# Reading a nanobody interface on holo-[acyl-carrier-protein] synthase

The surface this nanobody covers on bacterial holo-[acyl-carrier-protein] synthase spans helices and strands, mixing aromatic side chains with arginines and acidic groups. Every structure and outcome here comes from prediction, not from laboratory measurement.

Target: MIKGIGIDIVRIARMEQAIARWGTPFLTRIFHPEEIAYSQRQARPGQHFSARFAAKEALLKSLQTGIGSGIAWREIVVRTAPNGAPRLDLQGKARCIAEARGVRQIYLSLSHDQDYAIAQVILEGENR

Starting nanobody: QVQLQESGGGLVQAGGSLRLSCAASRSISSRYDTNWYRQPPGMQRELVATIFASDMTMYADSVKGRFTISRDRARNTVYLQMNSLKPEDTGVYYCNAETMYYSPNDEDQYWGQGTQVTVSS

Structure prediction before any mutation:
């Protein structure tokens, strides 16, 4: 049973501008250390930061909630599977909310062009 | 379209306080970040503080601990509380709203007209 769907589109130039304006304090408030390390190693870090931010937003939309529910941005972690596919790892409050909603499986897809990064999240679980 | 209107500027003695308001003509707080900029006399405009759509806040080092940015979503208004004001805080203060998100029916950013803050010694 589909428990939720979320999608978001992020402007890469605006993410790059926010990073240039605020630096490490901005990054550490939003991204898990593993996401920062991964993104900074890439040829265009801004693309990867934007895709991860979009994934966090899409996840929140799929749960019909936001950061104001006590979820920290860093609790919604994008990891890379051995086959290269991105996956979401939920920690803390984000995990608790998903489990309470009966979520059993989370699907993530990422894409980008030169200007935008997009993420889609689908939540799957048992029938009530 | 969105109109941004600043208010609350004026003349104040050093050490005093002012609260600036930035009222938006409709709700934008779910998708837009709001910035306060200032332009000191004869100088370039500089970023002072940001409140993100998420309510996360960031401050320039020169104002950290003295200024507080906040939001009333019901009134579509962002505030800048300025305490312990100094003559170097003098300038025109501008409100700016901008989004990281794709927004096909709106501009990617909006600006207010500015409000003058003058801090006398």
């Amino acid at each position: 049973m589909i428990k939720g769907i979320g999608i978001d589109i992020v402007r890469i130039a605006r993410m790059e501008q926010a990073i240039a304006r605020w630096g490490t304090p901005f990054l550490t408030r939003i991204f898990h250390p593993e996401e920062i390390a991964y993104s900074q190693r890439q040829a265009r870090p801004g693309q990867h930061f934007s895709a991860r931010f979009a994934a966090k937003e899409a996840l929140l939309k799929s749960l019909q909630t936001g950061i104001g529910s006590g979820i920290a941005w860093r609790e919604i972690v994008v990891r890379t599977a051995p086959n290269g596919a991105p996956r979401l790892d939920l920690q803390g409050k984000a995990r608790c909310i998903a489990e309470a909603r009966g979520v059993r499986q989370i699907y993530l897809s990422l894409s980008h062009d030169q200007d935008y990064a997009i993420a889609q999240v689908i939540l799957e679980g048992e029938n009530r | 379209q969105v109109q941004l209107q600043e208010s609350g500027g004026g003349l104040v003695q050093a050490g005093g306080s002012l609260r600036l308001s930035c009222a938006a003509s409709r709700s934008i707080s779910s998708r837009y970040d709001t910035n306060w900029y200032r332009q000191p006399p004869g100088m370039q405009r500089e970023l002072v503080a940001t409140i993100f759509a998420s309510d996360m806040t960031m401050y320039a080092d020169s104002v950290k601990g003295r200024f507080t940015i906040s939001r009333d979503r019901a009134r579509n208004t962002v505030y800048l509380q300025m305490n312990s004001l100094k003559p170097e805080d003098t300038g025109v203060y501008y409100c700016n709203a901008e989004t990281m998100y794709y927004s096909p029916n709106d501009e990617d950013q909006y600006w207010g007209q500015g409000t003058q803050v003058t801090v006398s010694s």

Numbering is sequential along each chain, without an antibody numbering scheme. Each trial modifies the baseline, the best design so far. Substituted residues always belong to the binder.

## Trial 1: F52L, T99D, Y101G

Q: Do these substitutions favour or disfavour predicted binding?

A: They strongly disfavour it, and no reliable pose emerges. In the baseline, F52 in CDR2 rests against target F26. In CDR3, T99 makes a backbone hydrogen bond to target R14, while Y101 packs against target D8, F53 and E57 and hydrogen-bonds to E57. Glycine cannot replace that ring, a plausible but unisolated cause.

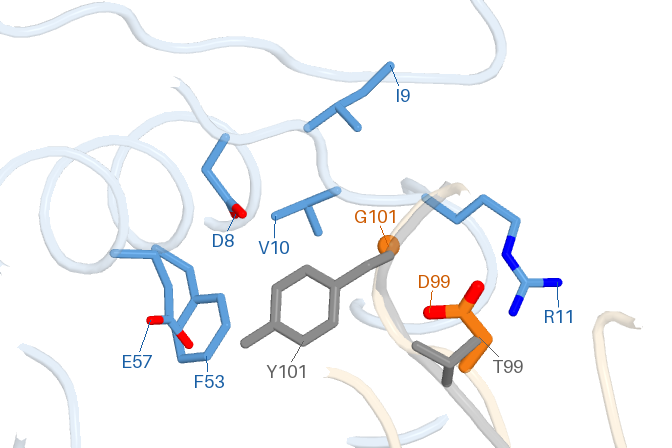
Y101G and T99D near target D8, R11, F53 and E57, with old side chains gray, new ones orange and target residues blue. Each close-up shows one of several predicted models, with close polar atoms joined by dashes; only those that persist from model to model count as bonds in the text.

## Trial 2: S103D

Q: Is this substitution's predicted effect on affinity enhancing, neutral or detrimental?

A: Detrimental. Serine and aspartate both only graze target R11 from CDR3, so the added charge gains no salt bridge. Binder T99 loses its backbone hydrogen bond to target R14, hinting at a shifted loop.

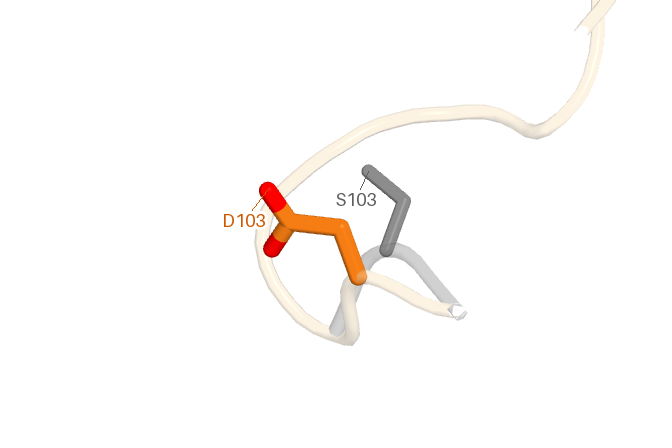
S103D, with no target residue close enough to be drawn.

## Trial 3: F52Y, D108E

Q: How does this pair affect modelled binding?

A: Negatively, and by a wide margin. Y52 keeps the contact with target F26 and adds a hydrogen bond to target W22. In CDR3, E108 forms a salt bridge with target R11, which D108 only brushes. These apparent gains leave the result unexplained.

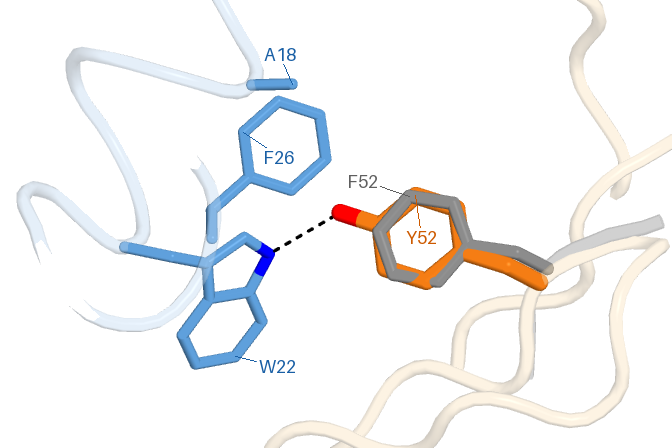
F52Y beside target A18, W22 and F26.

## Trial 4: F52N, T57E

Q: Do these substitutions cost any predicted binding?

A: Yes, a great deal, and the binder cannot be placed with confidence. Small, polar asparagine replaces the ring lying against target F26, which may be the problem. The CDR2 residue T57, only marginally in contact with target R29, changes too, so the blame is uncertain.

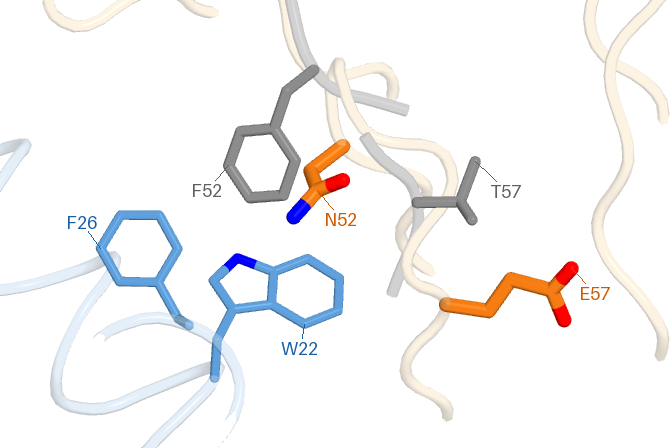
F52N and T57E near target W22 and F26.

## Trial 5: E98W, Y101W

Q: Is this variant predicted to bind more tightly or more loosely than the baseline?

A: Far more loosely, with no dependable pose. Tryptophan cannot reproduce the salt bridges from E98 in CDR3 to target R14 and R21. At 101 it brings a larger ring and removes the hydroxyl suited to target E57. Lost charge pairing or crowding could each contribute.

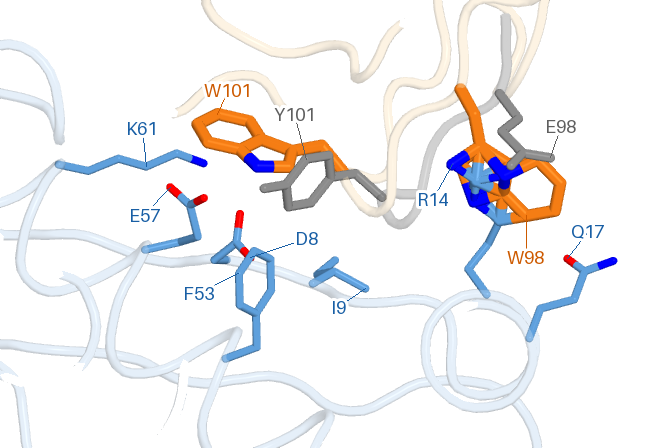
Y101W and E98W near target D8, R14, F53 and E57.

## Trial 6: M100F, Y102D

Q: Is this variant a stronger or weaker predicted binder than the baseline?

A: Weaker. M100 packs against target R14, M15 and F53, while F100 keeps only R14. Y102 lies against target I9 and Y116, while D102 merely skims target R11 and Y116. Both backbone-to-backbone hydrogen bonds, to target R11 and I9, disappear, suggesting that CDR3 loosens from the target's strand.

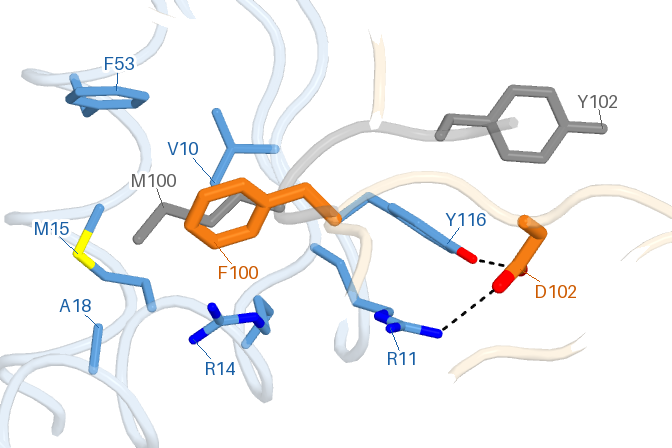
M100F and Y102D near target R11, R14, M15, F53 and Y116.

## Trial 7: T50A, M56Y, S103T

Q: Does this combination favour or disfavour computed binding?

A: It strongly disfavours it. In CDR2, A50 still meets target W22, but Y56 trades methionine's packing across target F26, R29 and I30 for packing and a hydrogen bond with R29 alone. A flexible chain may fit better here. T103, like serine, hardly reaches target R11. Elsewhere, binder D108 gains packing on target R11 and binder E98 loses it on target R14.

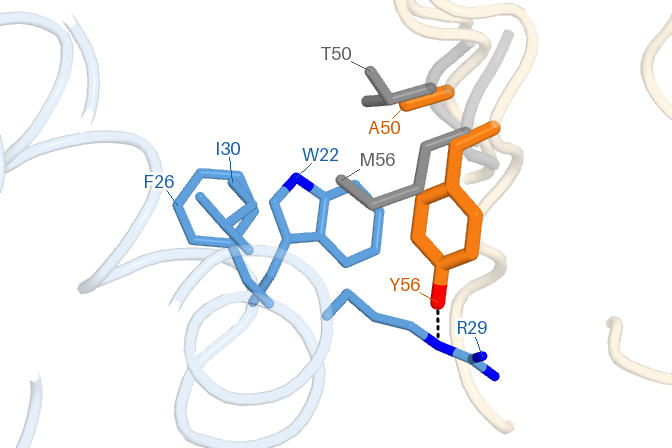
M56Y and T50A near target W22, F26, R29 and I30.

## Trial 8: F52M, Y101F, Y102T

Q: Is the predicted effect on affinity enhancing, neutral or detrimental?

A: Severely detrimental. M52 still touches target F26, though binder M56 no longer does. F101 keeps its packing and adds target V10, but loses the hydrogen bonds to target E57 and R11. T102 retains the backbone bond to target I9 without packing against I9 or Y116. The tyrosines' hydroxyl and bulk may both matter.

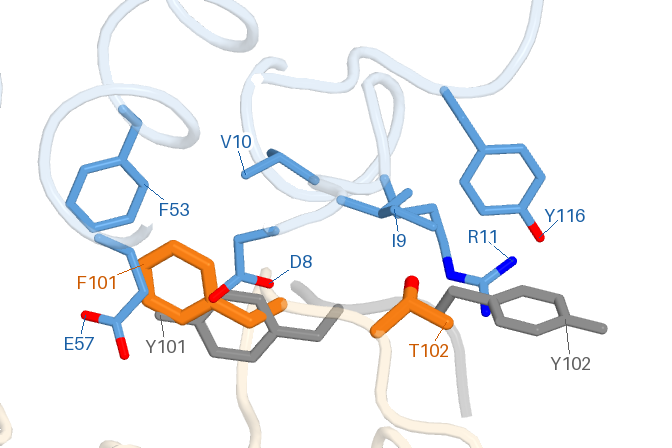
Y101F and Y102T near target I9, F53, E57 and Y116.

## Trial 9: M58F

Q: What is this substitution's effect on predicted binding?

A: Positive. In CDR2, F58 keeps methionine's contacts with target W22, P25 and F26 and also reaches R29. Binder T50 gains a hydrogen bond to target W22, and binder F52 adds packing against target A18 and W22. The ring appears to seat CDR2 better on this helical patch, although binder M56 loses target F26 and binder T99 loses its backbone bond to target R14. M58F joins the baseline.

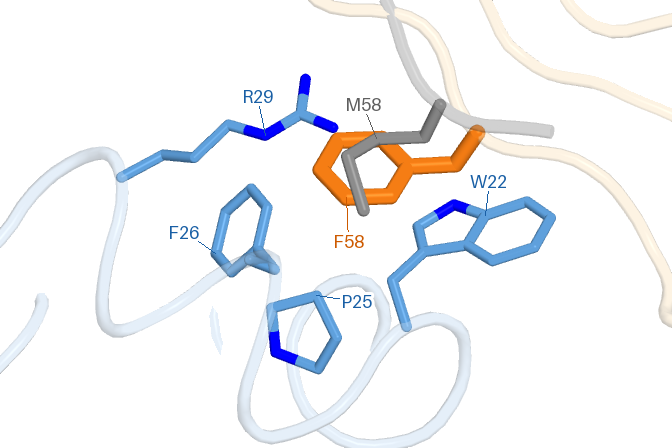
M58F against target W22, P25, F26 and R29.

## Trial 10: D108Y, Q109D

Q: Does this pair cost anything in modelled binding?

A: No, predicted binding improves. In the current baseline, D108 packs against target R11 and forms a salt bridge with it. Y108 gives up the bridge, keeps the packing and hydrogen-bonds to target Y116; aromatic rings often sit well against arginine. Q109 only grazes target R14, and D109 has no lasting contact. Binder Y101 also gains target V10. Both substitutions carry forward, their separate contributions unknown.

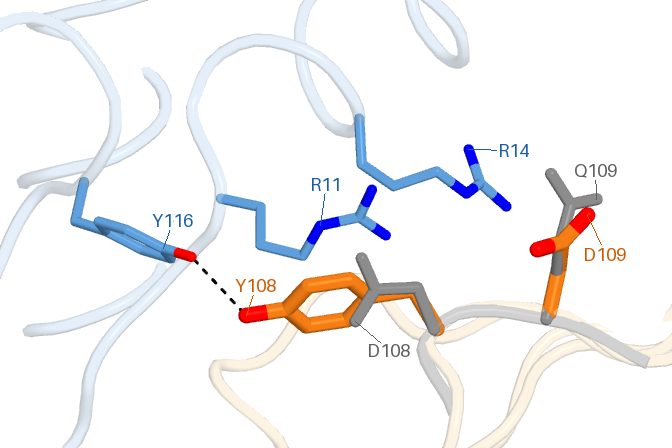
D108Y and Q109D near target R11, R14 and Y116.

## Trial 11: Y32W, D33E, E98D

Q: Should we expect this variant to bind more tightly or more loosely than the baseline?

A: More tightly, by prediction. In CDR1, neither residue at 32 contacts the target consistently, and E33 preserves aspartate's salt bridge to target R14. The shorter D98 still packs against target R14 and bridges R11 and R14 instead of R14 and R21. Binder R31 gains a salt bridge to target E57, while binder Y108 loses its hydrogen bond to target Y116. Better charge pairing may explain the gain. All three substitutions enter the baseline.

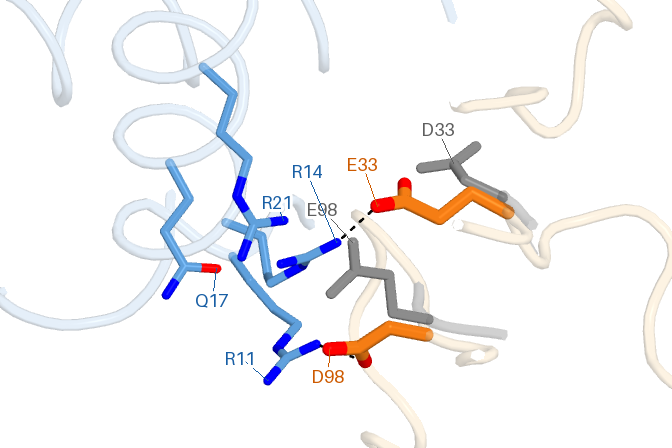
E98D and D33E near target R11, R14 and R21.

## Trial 12: F52H, Y59N, Y102T

Q: Is this variant predicted to be stronger or weaker than the baseline?

A: Much weaker, with no trustworthy pose. Histidine puts a more polar ring where F52 meets target A18, W22 and F26, and threonine removes the ring lying against target I9 and Y116. Y59 in CDR2 only brushes target W22. Lost hydrophobic packing is a reasonable guess.

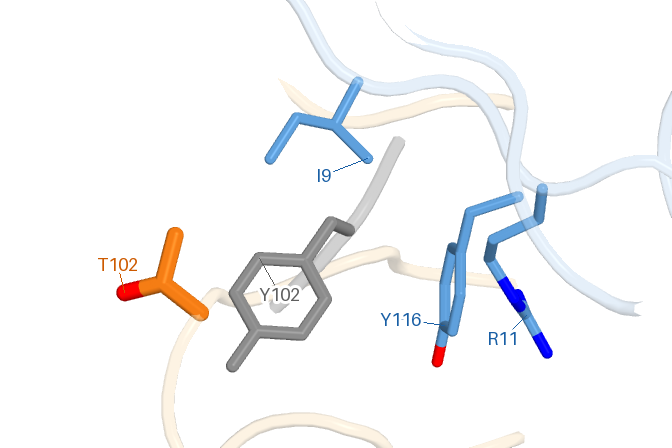
Y102T near target I9, R11 and Y116, with the variant laid onto the earlier design's pose.

## Trial 13: E33Q, T50V, M100Y

Q: Do these substitutions favour or disfavour predicted binding?

A: They heavily disfavour it, leaving the pose uncertain. Q33 lacks the charge that pairs with target R14, and V50 lacks the hydroxyl suited to target W22. Y100 puts a rigid ring where methionine fits among target R14, M15 and F53. Any of these could be responsible.

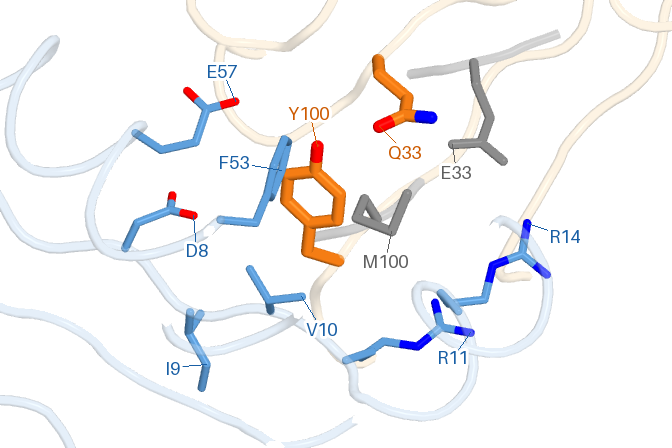
M100Y and E33Q near target R11, R14 and F53.

## Trial 14: S54T, Y101L

Q: Is the computed effect on affinity enhancing, neutral or detrimental?

A: Strongly detrimental, and no convincing pose remains. Threonine adds a methyl group where S54 in CDR2 meets target W73. Leucine removes both the ring against target F53 and the hydroxyl suited to target E57, perhaps the greater disruption.

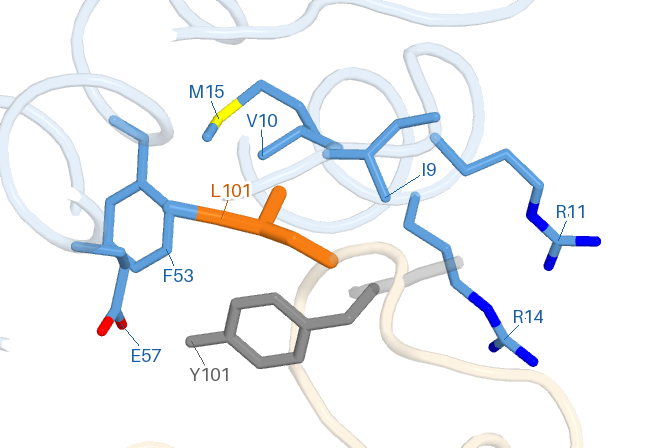
Y101L near target V10, F53 and E57.

## Trial 15: R31Y, N35Y

Q: What is this pair's effect on predicted binding?

A: Negative, sharply so. In the baseline, R31 forms salt bridges with target D8 and E57 despite the like charge of nearby target K61. Y31 only packs against K61. Also in CDR1, Y35 hydrogen-bonds to target R14, which N35 scarcely reaches. The lost bridges probably outweigh these gains.

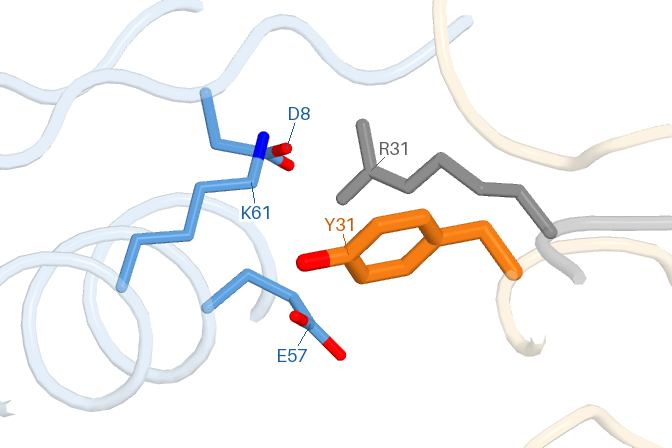
R31Y near target D8, E57 and K61.

## The best design

The design from trial 11 is the best overall, carrying Y32W, D33E, M58F, E98D, D108Y and Q109D. Its modelled interface is confident, and its predicted binding is far better than the starting nanobody's.

Final nanobody: QVQLQESGGGLVQAGGSLRLSCAASRSISSRWETNWYRQPPGMQRELVATIFASDMTFYADSVKGRFTISRDRARNTVYLQMNSLKPEDTGVYYCNADTMYYSPNDEYDYWGQGTQVTVSS

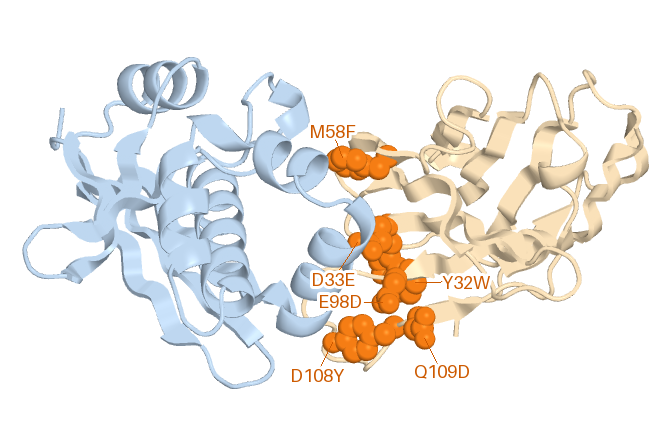
The whole final complex, with the target pale blue, the binder pale orange and side chains that differ from the start as orange spheres.

## What this target wants from a binder

On the helical patch around target W22 and F26, the predictions favour phenylalanine at binder 52 and 58, flexible methionine at 56 and threonine's hydroxyl at 50. Framework Y37 and L47, never varied, contact target R21.

Along the target's I9–R11 strand, they favour binder M100, Y101 and Y102. Positions 100 and 102 pair backbone to backbone with the strand, while Y101 packs against target F53 and hydrogen-bonds to E57.

Among the charges, they favour acids at binder 33 and 98 facing target R14, arginine at 31 facing target D8 and E57, and tyrosine at 108 against target R11.

The predictions argue against replacing binder F52, Y101 or Y102, putting rings at 56 or 100, removing the charges at 31, 33 or 98, and placing aspartate at 103. Only M58F and S103D are tested alone, so the other preferences are inferences from combined substitutions.